# Side chains at the interface of a minibinder and a GNAT acetyltransferase

The target was a GNAT family acetyltransferase from Eubacteriales, possibly a single domain of the full protein. Its binding site combined strands, loops and a helical stretch, with arginines bordering a tryptophan and a pair of leucines.

Target sequence: MEEAIFLPVLSHFENENFWTASGGRMRYRVDPVKGDEENPPSLTAQVWEGPWRLQDSTVEETKSFPMTEEGLEELRVWVMAWQQTINARPPRSLKETLQARDARRAELEEQSKEE

Starting binder, a helical design of 79 residues: SYSHPELFEKLRPLILEVLEELRYSVEFAEVRFFYRHLELAKTVEEQKEVVKALVPFAKERKISKRAKELIARMKRLAQ

Predicted starting complex, target first:
């Protein structure tokens, strides 16, 4: 029913490029995390309910995966599961969706006042 | 029923022109949200709610000169 989630090839992330896209009302972002002597490189994925961009949204889950072909496939499966979960929710009205963005912005402004 | 059937028929295509122009500057998920709510709008009043939401959203983005001109026309027509 849901279309497959597209992810760039592994080398996209190995070259330190991020990716962000949507699947219906689900949105996601994948960031490469450079490894060091103690930590192998990884992919950090964030998921939220759209339509707003990440900085106007509340992230619902953040998860790390190895920067490997297997890790990228696991990430894709995880994002597909979130796609199903989010798109199964009742759609929000125009007003509710705008209020969610305004509420998130107010929350962030309050946090900045408290330092 | 429609209070302003002529306005409804004029405003819809102008909002669509705005949305088409915003696609050069705005992420698809956000533009698609506005397309969906325009499609659901059955009255001028509902169209005006879409306009009211769209104007400040567009002002927060770096948009083309054409988009700015279309938005100004849309606002005047929706008054």
């Amino acid at each position: 029913m849901e279309e497959a989630i597209f992810l760039p090839v592994l080398s996209h992330f190995e070259n330190e490029n991020f990716w962000t896209a949507s699947g219906g009302r689900m949105r996601y972002r994948v960031d490469p995390v450079k490894g060091d002597e103690e930590n192998p490189p990884s992919l950090t994925a964030q998921v939220w309910e759209g339509p707003w961009r990440l900085q106007d949204s509340t992230v619902e889950e953040t998860k790390s995966f190895p920067m490997t072909e297997e890790g990228l496939e696991e990430l894709r499966v995880w994002v597909m599961a979130w796609q199903q979960t989010i798109n199964a929710r009742p759609p929000r009205s125009l007003k509710e969706t705008l209020q969610a963005r305004d509420a998130r912005r107010a929350e962030l402004e309050e946090q900045s006042k408290e330092e | 029923s429609y209070s302003h059937p002529e306005l409804f028929e004029k405003l819809r295509p102008l909002i669509l022109e705005v949305l088409e122009e915003l696609r050069y500057s705005v992420e698809f998920a956000e533009v698609r949200f506005f397309y969906r709510h325009l499609e659901l709008a059955k009255t001028v009043e509902e169209q005006k709610e879409v306009v009211k939401a769209l104007v400040p959203f567009a002002k927060e983005r770096k948009i083309s000169k054409r988009a700015k001109e279309l938005i100004a026309r849309m606002k005047r027509l929706a008054q």

Each variant was made from the working design, the best so far, and compared with it. All structures and outcomes came from computational prediction, with nothing measured in an experiment.

## The charged edges and binder helix 2

E27N/E60D gave a poorer predicted binder. The salt bridge from binder Glu27 to target Arg27 gave way to a hydrogen bond and packing from the neutral asparagine. Binder Asp60 kept the salt bridge to target Arg105, while binder Phe57 lost contact with target Trp52. This variant could not separate the effects of the two substitutions.

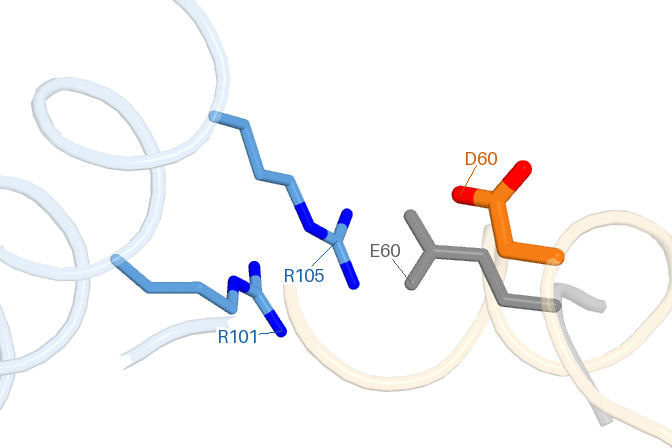
E60D beside target Arg101 and Arg105, with the old side chain gray, the new one orange and target residues blue. Each close-up shows one of several predicted models, with close polar atoms joined by dashes; the discussion ignores those that don't recur across predictions.

With E30D, the design became a far poorer predicted binder. Glu30, in binder helix 2, had rested against target Trp52 and hydrogen-bonded to the backbone of target Arg53. Aspartate instead paired with target Arg27, and the pose shifted, separating binder Glu27 and Ala29 from that arginine. The charge was unchanged, so the shorter reach probably mattered.

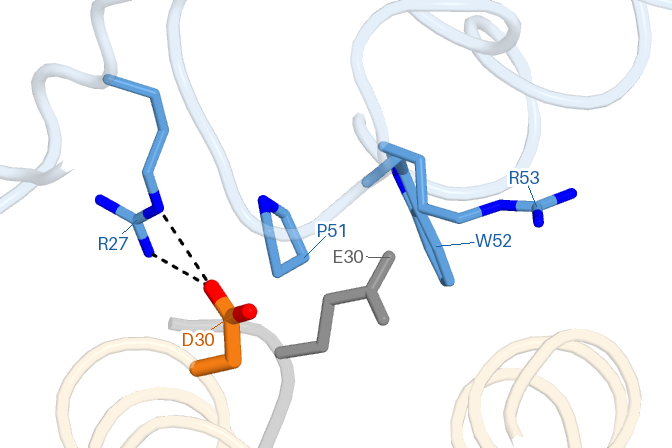
E30D with target Arg27, Pro51, Trp52 and Arg53.

H37Q produced a better predicted binder and became the working design. In binder helix 2, histidine had touched target Ser93 and Leu94, whereas glutamine touched only Leu94. Binder Val50 gained contact with that leucine, and binder Glu30 and Arg61 settled against target Arg53, although other contacts disappeared, including the salt bridge to target Arg27. The flexible amide may have let the surrounding surface fit more comfortably.

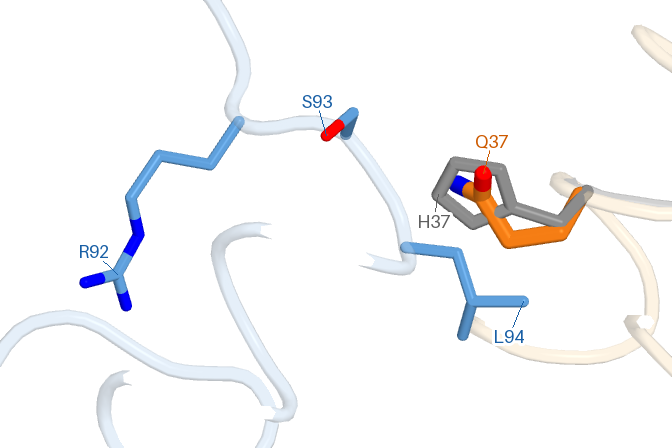
H37Q with target Arg92, Ser93 and Leu94.

The F28P variant was a poorer predicted binder. Neither side chain at this helix 2 position touched the target steadily, yet the packing gained with H37Q vanished as other contacts formed, including the salt bridge to target Arg27. Proline restricts the backbone and may have altered how the helix sat.

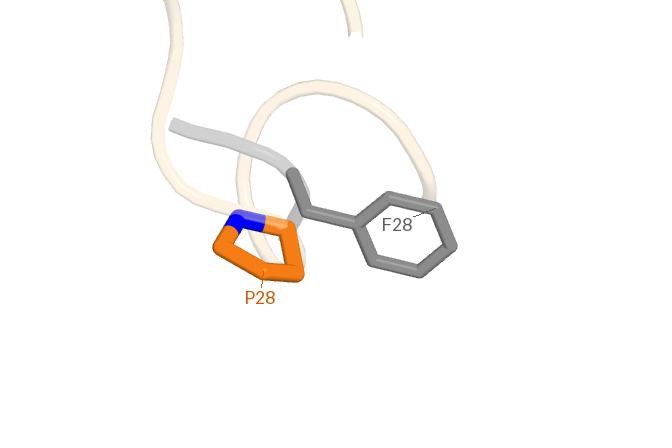
F28P in the binder, with no target residue close enough to be drawn.

## The target's leucines and Trp52 loop

A53S made a much poorer predicted binder. Ala53, in binder helix 3, had lain against target Leu98, and the serine variant could not be placed reliably on the target. A hydroxyl is costly to bury against leucine, which may explain why such a small change mattered.

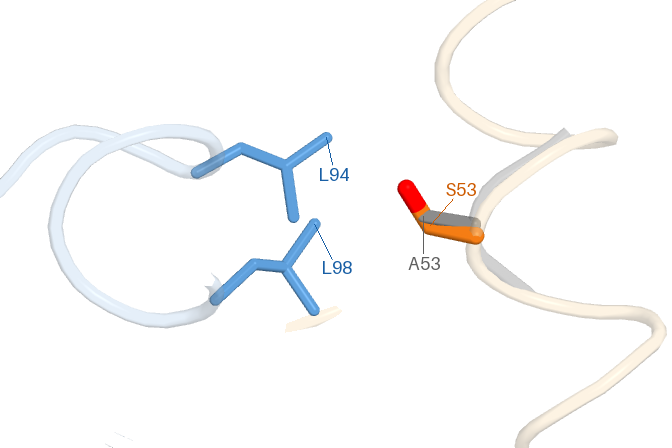
A53S with target Leu94 and Leu98.

A29M/E30Q yielded a far poorer predicted binder, with no dependable model of the complex. Binder Ala29 had only grazed target Ser22, Arg27 and Pro51, while binder Glu30 had engaged target Trp52 and Arg53. Added bulk, lost charge or both could have been responsible.

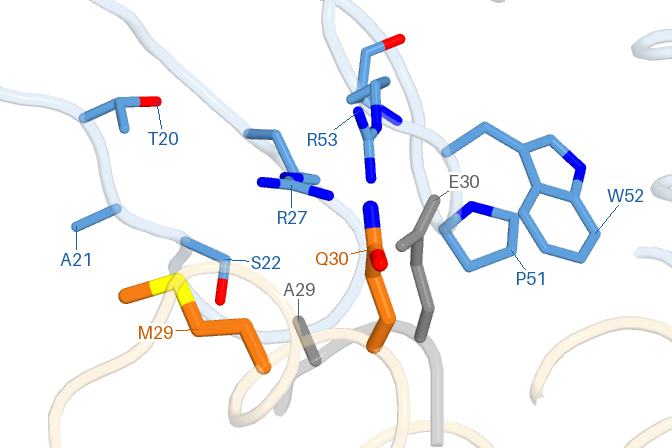
A29M/E30Q with target Thr20, Ala21, Ser22, Arg27, Pro51, Trp52 and Arg53.

After E30W, the design was a much poorer predicted binder, and its position on the target was uncertain. A bulky indole replaced the binder carboxylate at the hydrogen bond to target Arg53, and probably suited neither the space nor the polarity there.

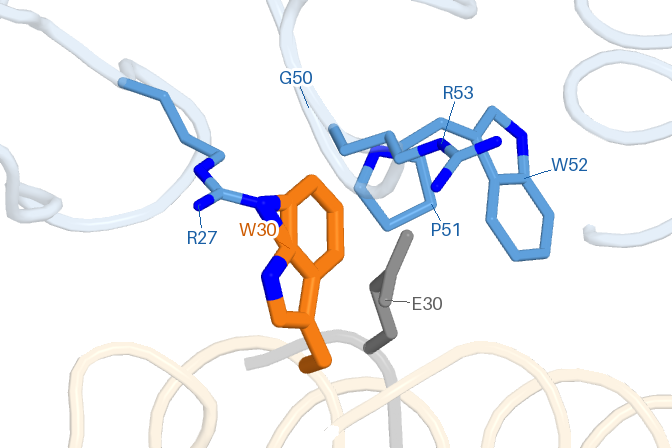
E30W with target Arg27, Gly50, Pro51, Trp52 and Arg53.

V50S resulted in a far poorer predicted binder. Valine, in binder helix 3, had nestled against target Leu94, which serine scarcely reached. As with A53S, the result suggested that the target's leucines favored nonpolar partners.

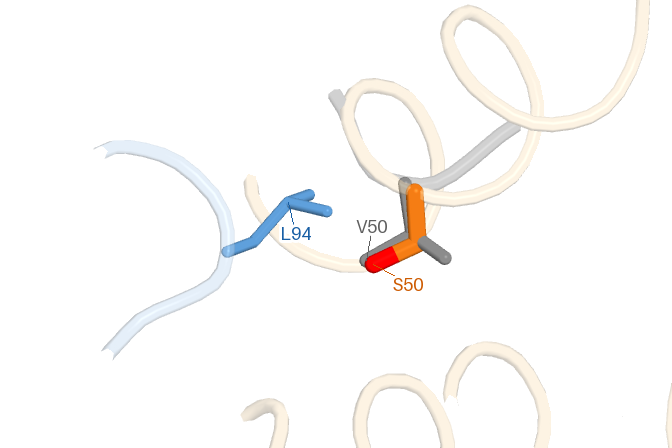
V50S with target Leu94.

## Around target Arg53, Asp56 and Arg105

On its own, E60D gave a poorer predicted binder. The shorter acid in binder helix 3 retained the salt bridge to target Arg105 but now lay near target Asp56. Repulsion between the acids may have offset some of that attraction.

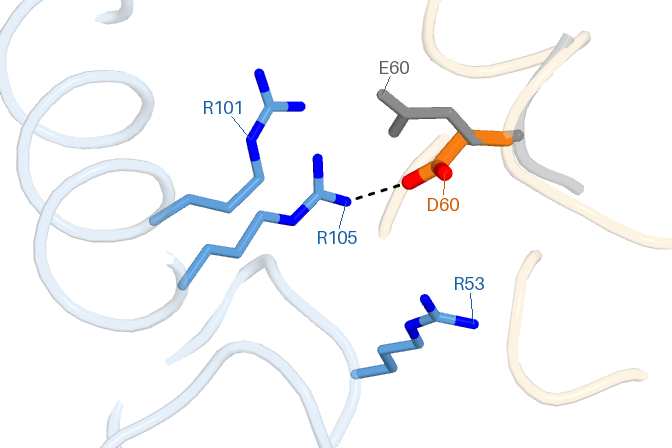
E60D with target Arg53, Arg101 and Arg105.

The E60Y variant was a much poorer predicted binder. Tyrosine lost the salt bridge to target Arg105 and found no steady partner, and binder Glu30 stopped packing against target Arg53. Removing the acid at binder position 60 thus appeared to cost more than shortening it.

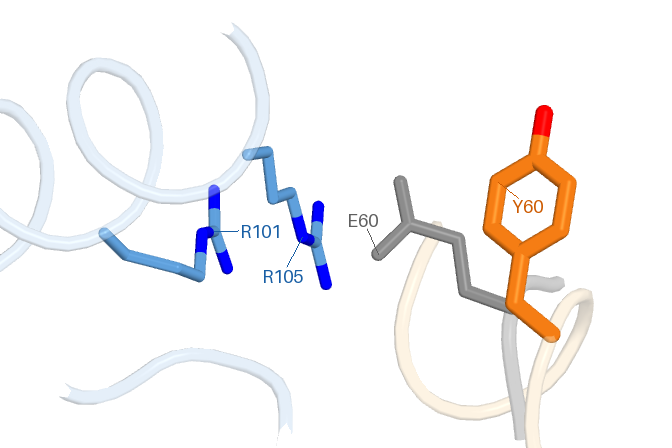
E60Y with target Arg101 and Arg105.

R61D left the design a far poorer predicted binder. Arg61, in a binder loop, had sat near the like charges of target Arg53 and Arg105, but it also leaned against Arg53 and formed a salt bridge with target Asp56. In the variant, binder Asp61 and Glu30 both formed salt bridges with target Arg53. However, the Asp56 pairing was gone, and binder Val50 and Ala53 parted from target Leu94 and Leu98, respectively. Those losses seemingly outweighed the relief from repulsion.

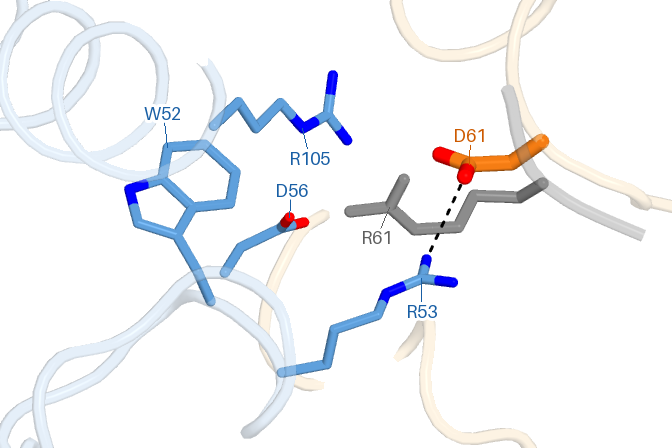
R61D with target Trp52, Arg53, Asp56 and Arg105.

E30Q alone produced a far poorer predicted binder, for which no reliable bound arrangement emerged. Glutamine is close to glutamate in size and should have eased repulsion from target Asp56. Taken with E30D, this suggested that the binder's hold on the backbone of target Arg53 needed both a carboxylate and glutamate's length.

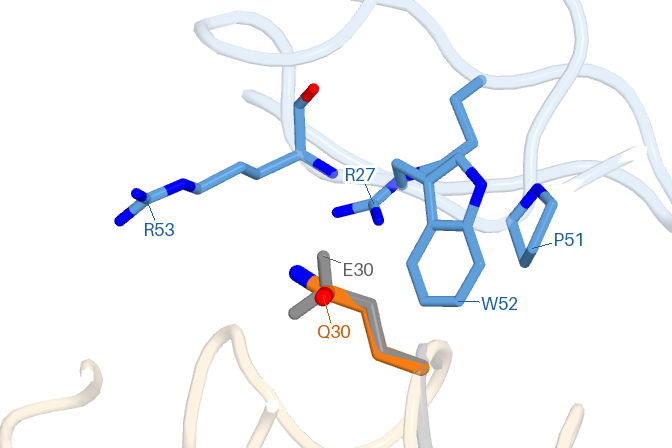
E30Q laid onto the earlier design's pose, with target Arg27, Pro51, Trp52 and Arg53.

## Along binder helix 2 and its surroundings

V26S/R32V was neither a better nor a poorer predicted binder to any clear degree, and was not carried forward. Binder Val26, in a loop, had brushed target Thr20 and Arg27, and serine kept only a faint contact with Arg27. Binder Arg32 had skimmed target Ser22 and Gly24, while its replacement had no steady partner. Such marginal contacts apparently contributed little.

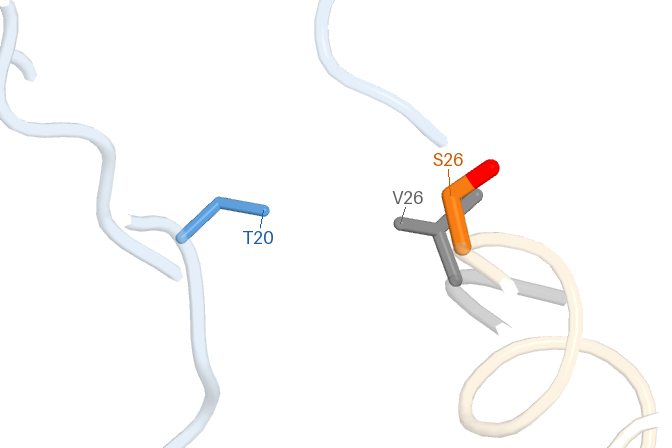
V26S with target Thr20.

Y35K/K75E gave a better predicted binder, and both substitutions joined H37Q in the working design. Neither position, in binder helices 2 and 4 respectively, touched the target steadily before or after. Elsewhere, binder Glu27 regained its salt bridge to target Arg27 and met target Arg53, and binder Phe57 returned to target Trp52. Binder Glu30 and Val50 lost their packing against target Arg53 and Leu94, respectively. The contacts did not clearly explain the gain, and neither substitution could be credited alone.

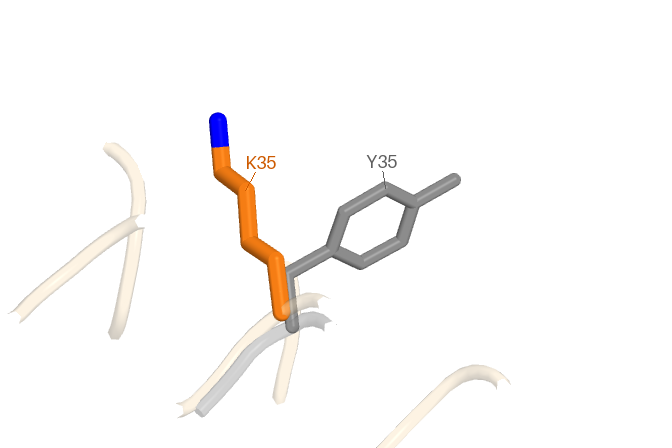
Y35K in the binder, with no target residue near enough to be drawn.

With A29L, the design was a much poorer predicted binder. Binder Ala29 had rested on target Arg27, and leucine extended that contact to target Ala21 and Ser22, while binder Arg61 lost its packing against target Arg53. The larger side chain may have crowded the strands, so a broader contact need not mean a better fit.

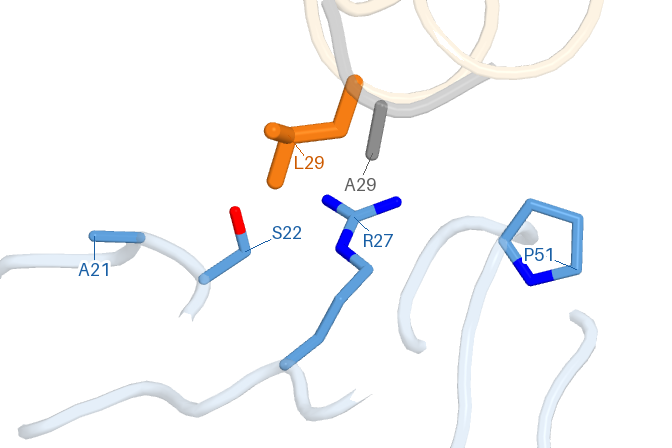
A29L with target Ala21, Ser22, Arg27 and Pro51.

E30W, made this time in the updated working design, yielded a far poorer predicted binder. Tryptophan lay against target Arg25, Gly50 and Pro51, giving up glutamate's contacts with target Trp52 and Arg53. The pose shifted, taking binder Ala29 off target Arg27 and binder Phe33 off target Pro51. The ring seemed to find room only by displacing the binder.

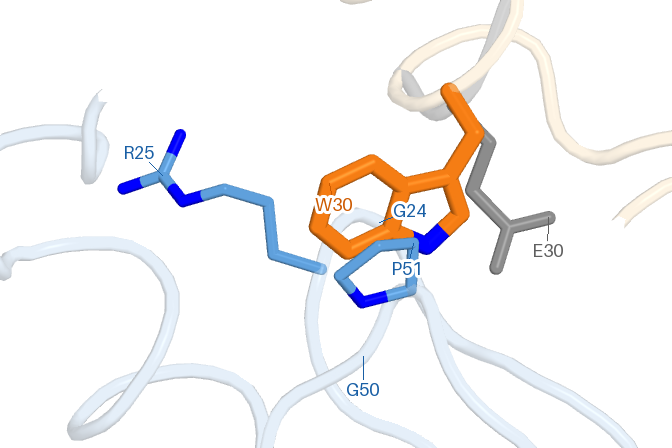
E30W with the old binder laid onto the new pose, beside target Gly24, Arg25, Gly50 and Pro51.

Q37R/A58G made a much poorer predicted binder. Binder Arg37 exchanged glutamine's contact with target Leu94 for a hydrogen bond to the backbone of target Arg92. Binder Phe33, Ala53 and Phe57 lost contact with target Thr97, Leu94 and Trp52, respectively. Binder position 58 had no steady partner in either form, though glycine may have loosened helix 3. Either substitution could have contributed.

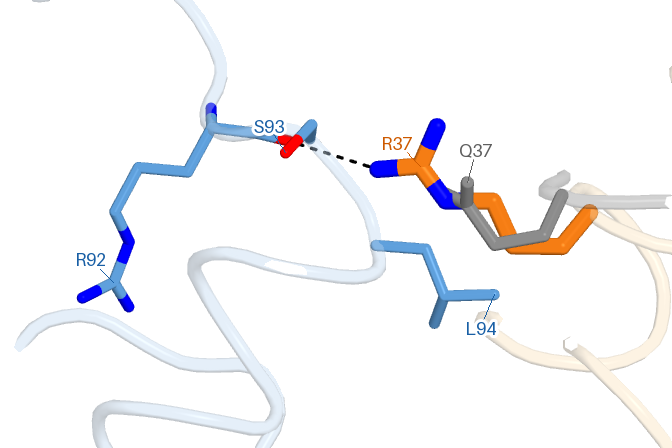
Q37R with target Arg92, Ser93 and Leu94.

## The whole interface

The best design overall carried Y35K/H37Q/K75E and was a far better predicted binder than the start.

Its sequence: SYSHPELFEKLRPLILEVLEELRYSVEFAEVRFFKRQLELAKTVEEQKEVVKALVPFAKERKISKRAKELIARMERLAQ

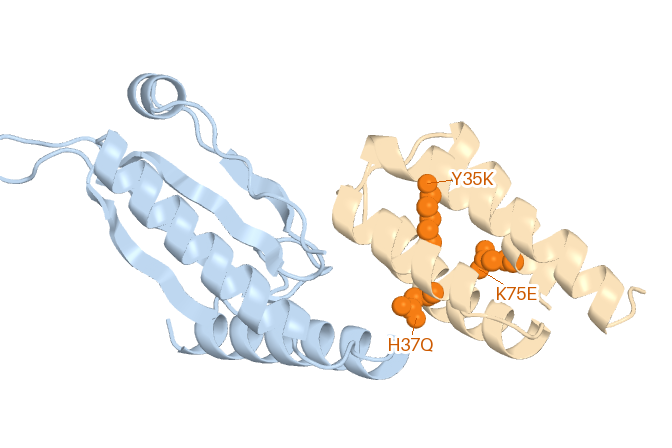
The whole final complex, with the target pale blue, the binder pale orange and the side chains changed by Y35K/H37Q/K75E as orange spheres.

The predictions favored a nonpolar center. Binder Phe33 lay against target Pro51, Trp52, Leu94 and Thr97, and binder Phe34 and Phe57 also met Trp52, although none of these phenylalanines was varied. Near the target's leucines, binder Val50 and Ala53 were preferred to serine, and Gln37 to histidine. Away from the contact surface, binder Lys35 and Glu75 were favored as a pair.

Around that center, the predictions favored precisely placed charges: binder Glu30 at the backbone of target Arg53, binder Glu60 at target Arg105, and binder Arg61 at target Asp56. Target Arg27 was met by binder Glu27 and the small Ala29. For predicted binding, the binder changes to avoid were any of the tested replacements of Glu30, shortening or removing the acid at 60, reversing the charge at 61, bulk at 29, proline at 28, and serine facing the target's leucines.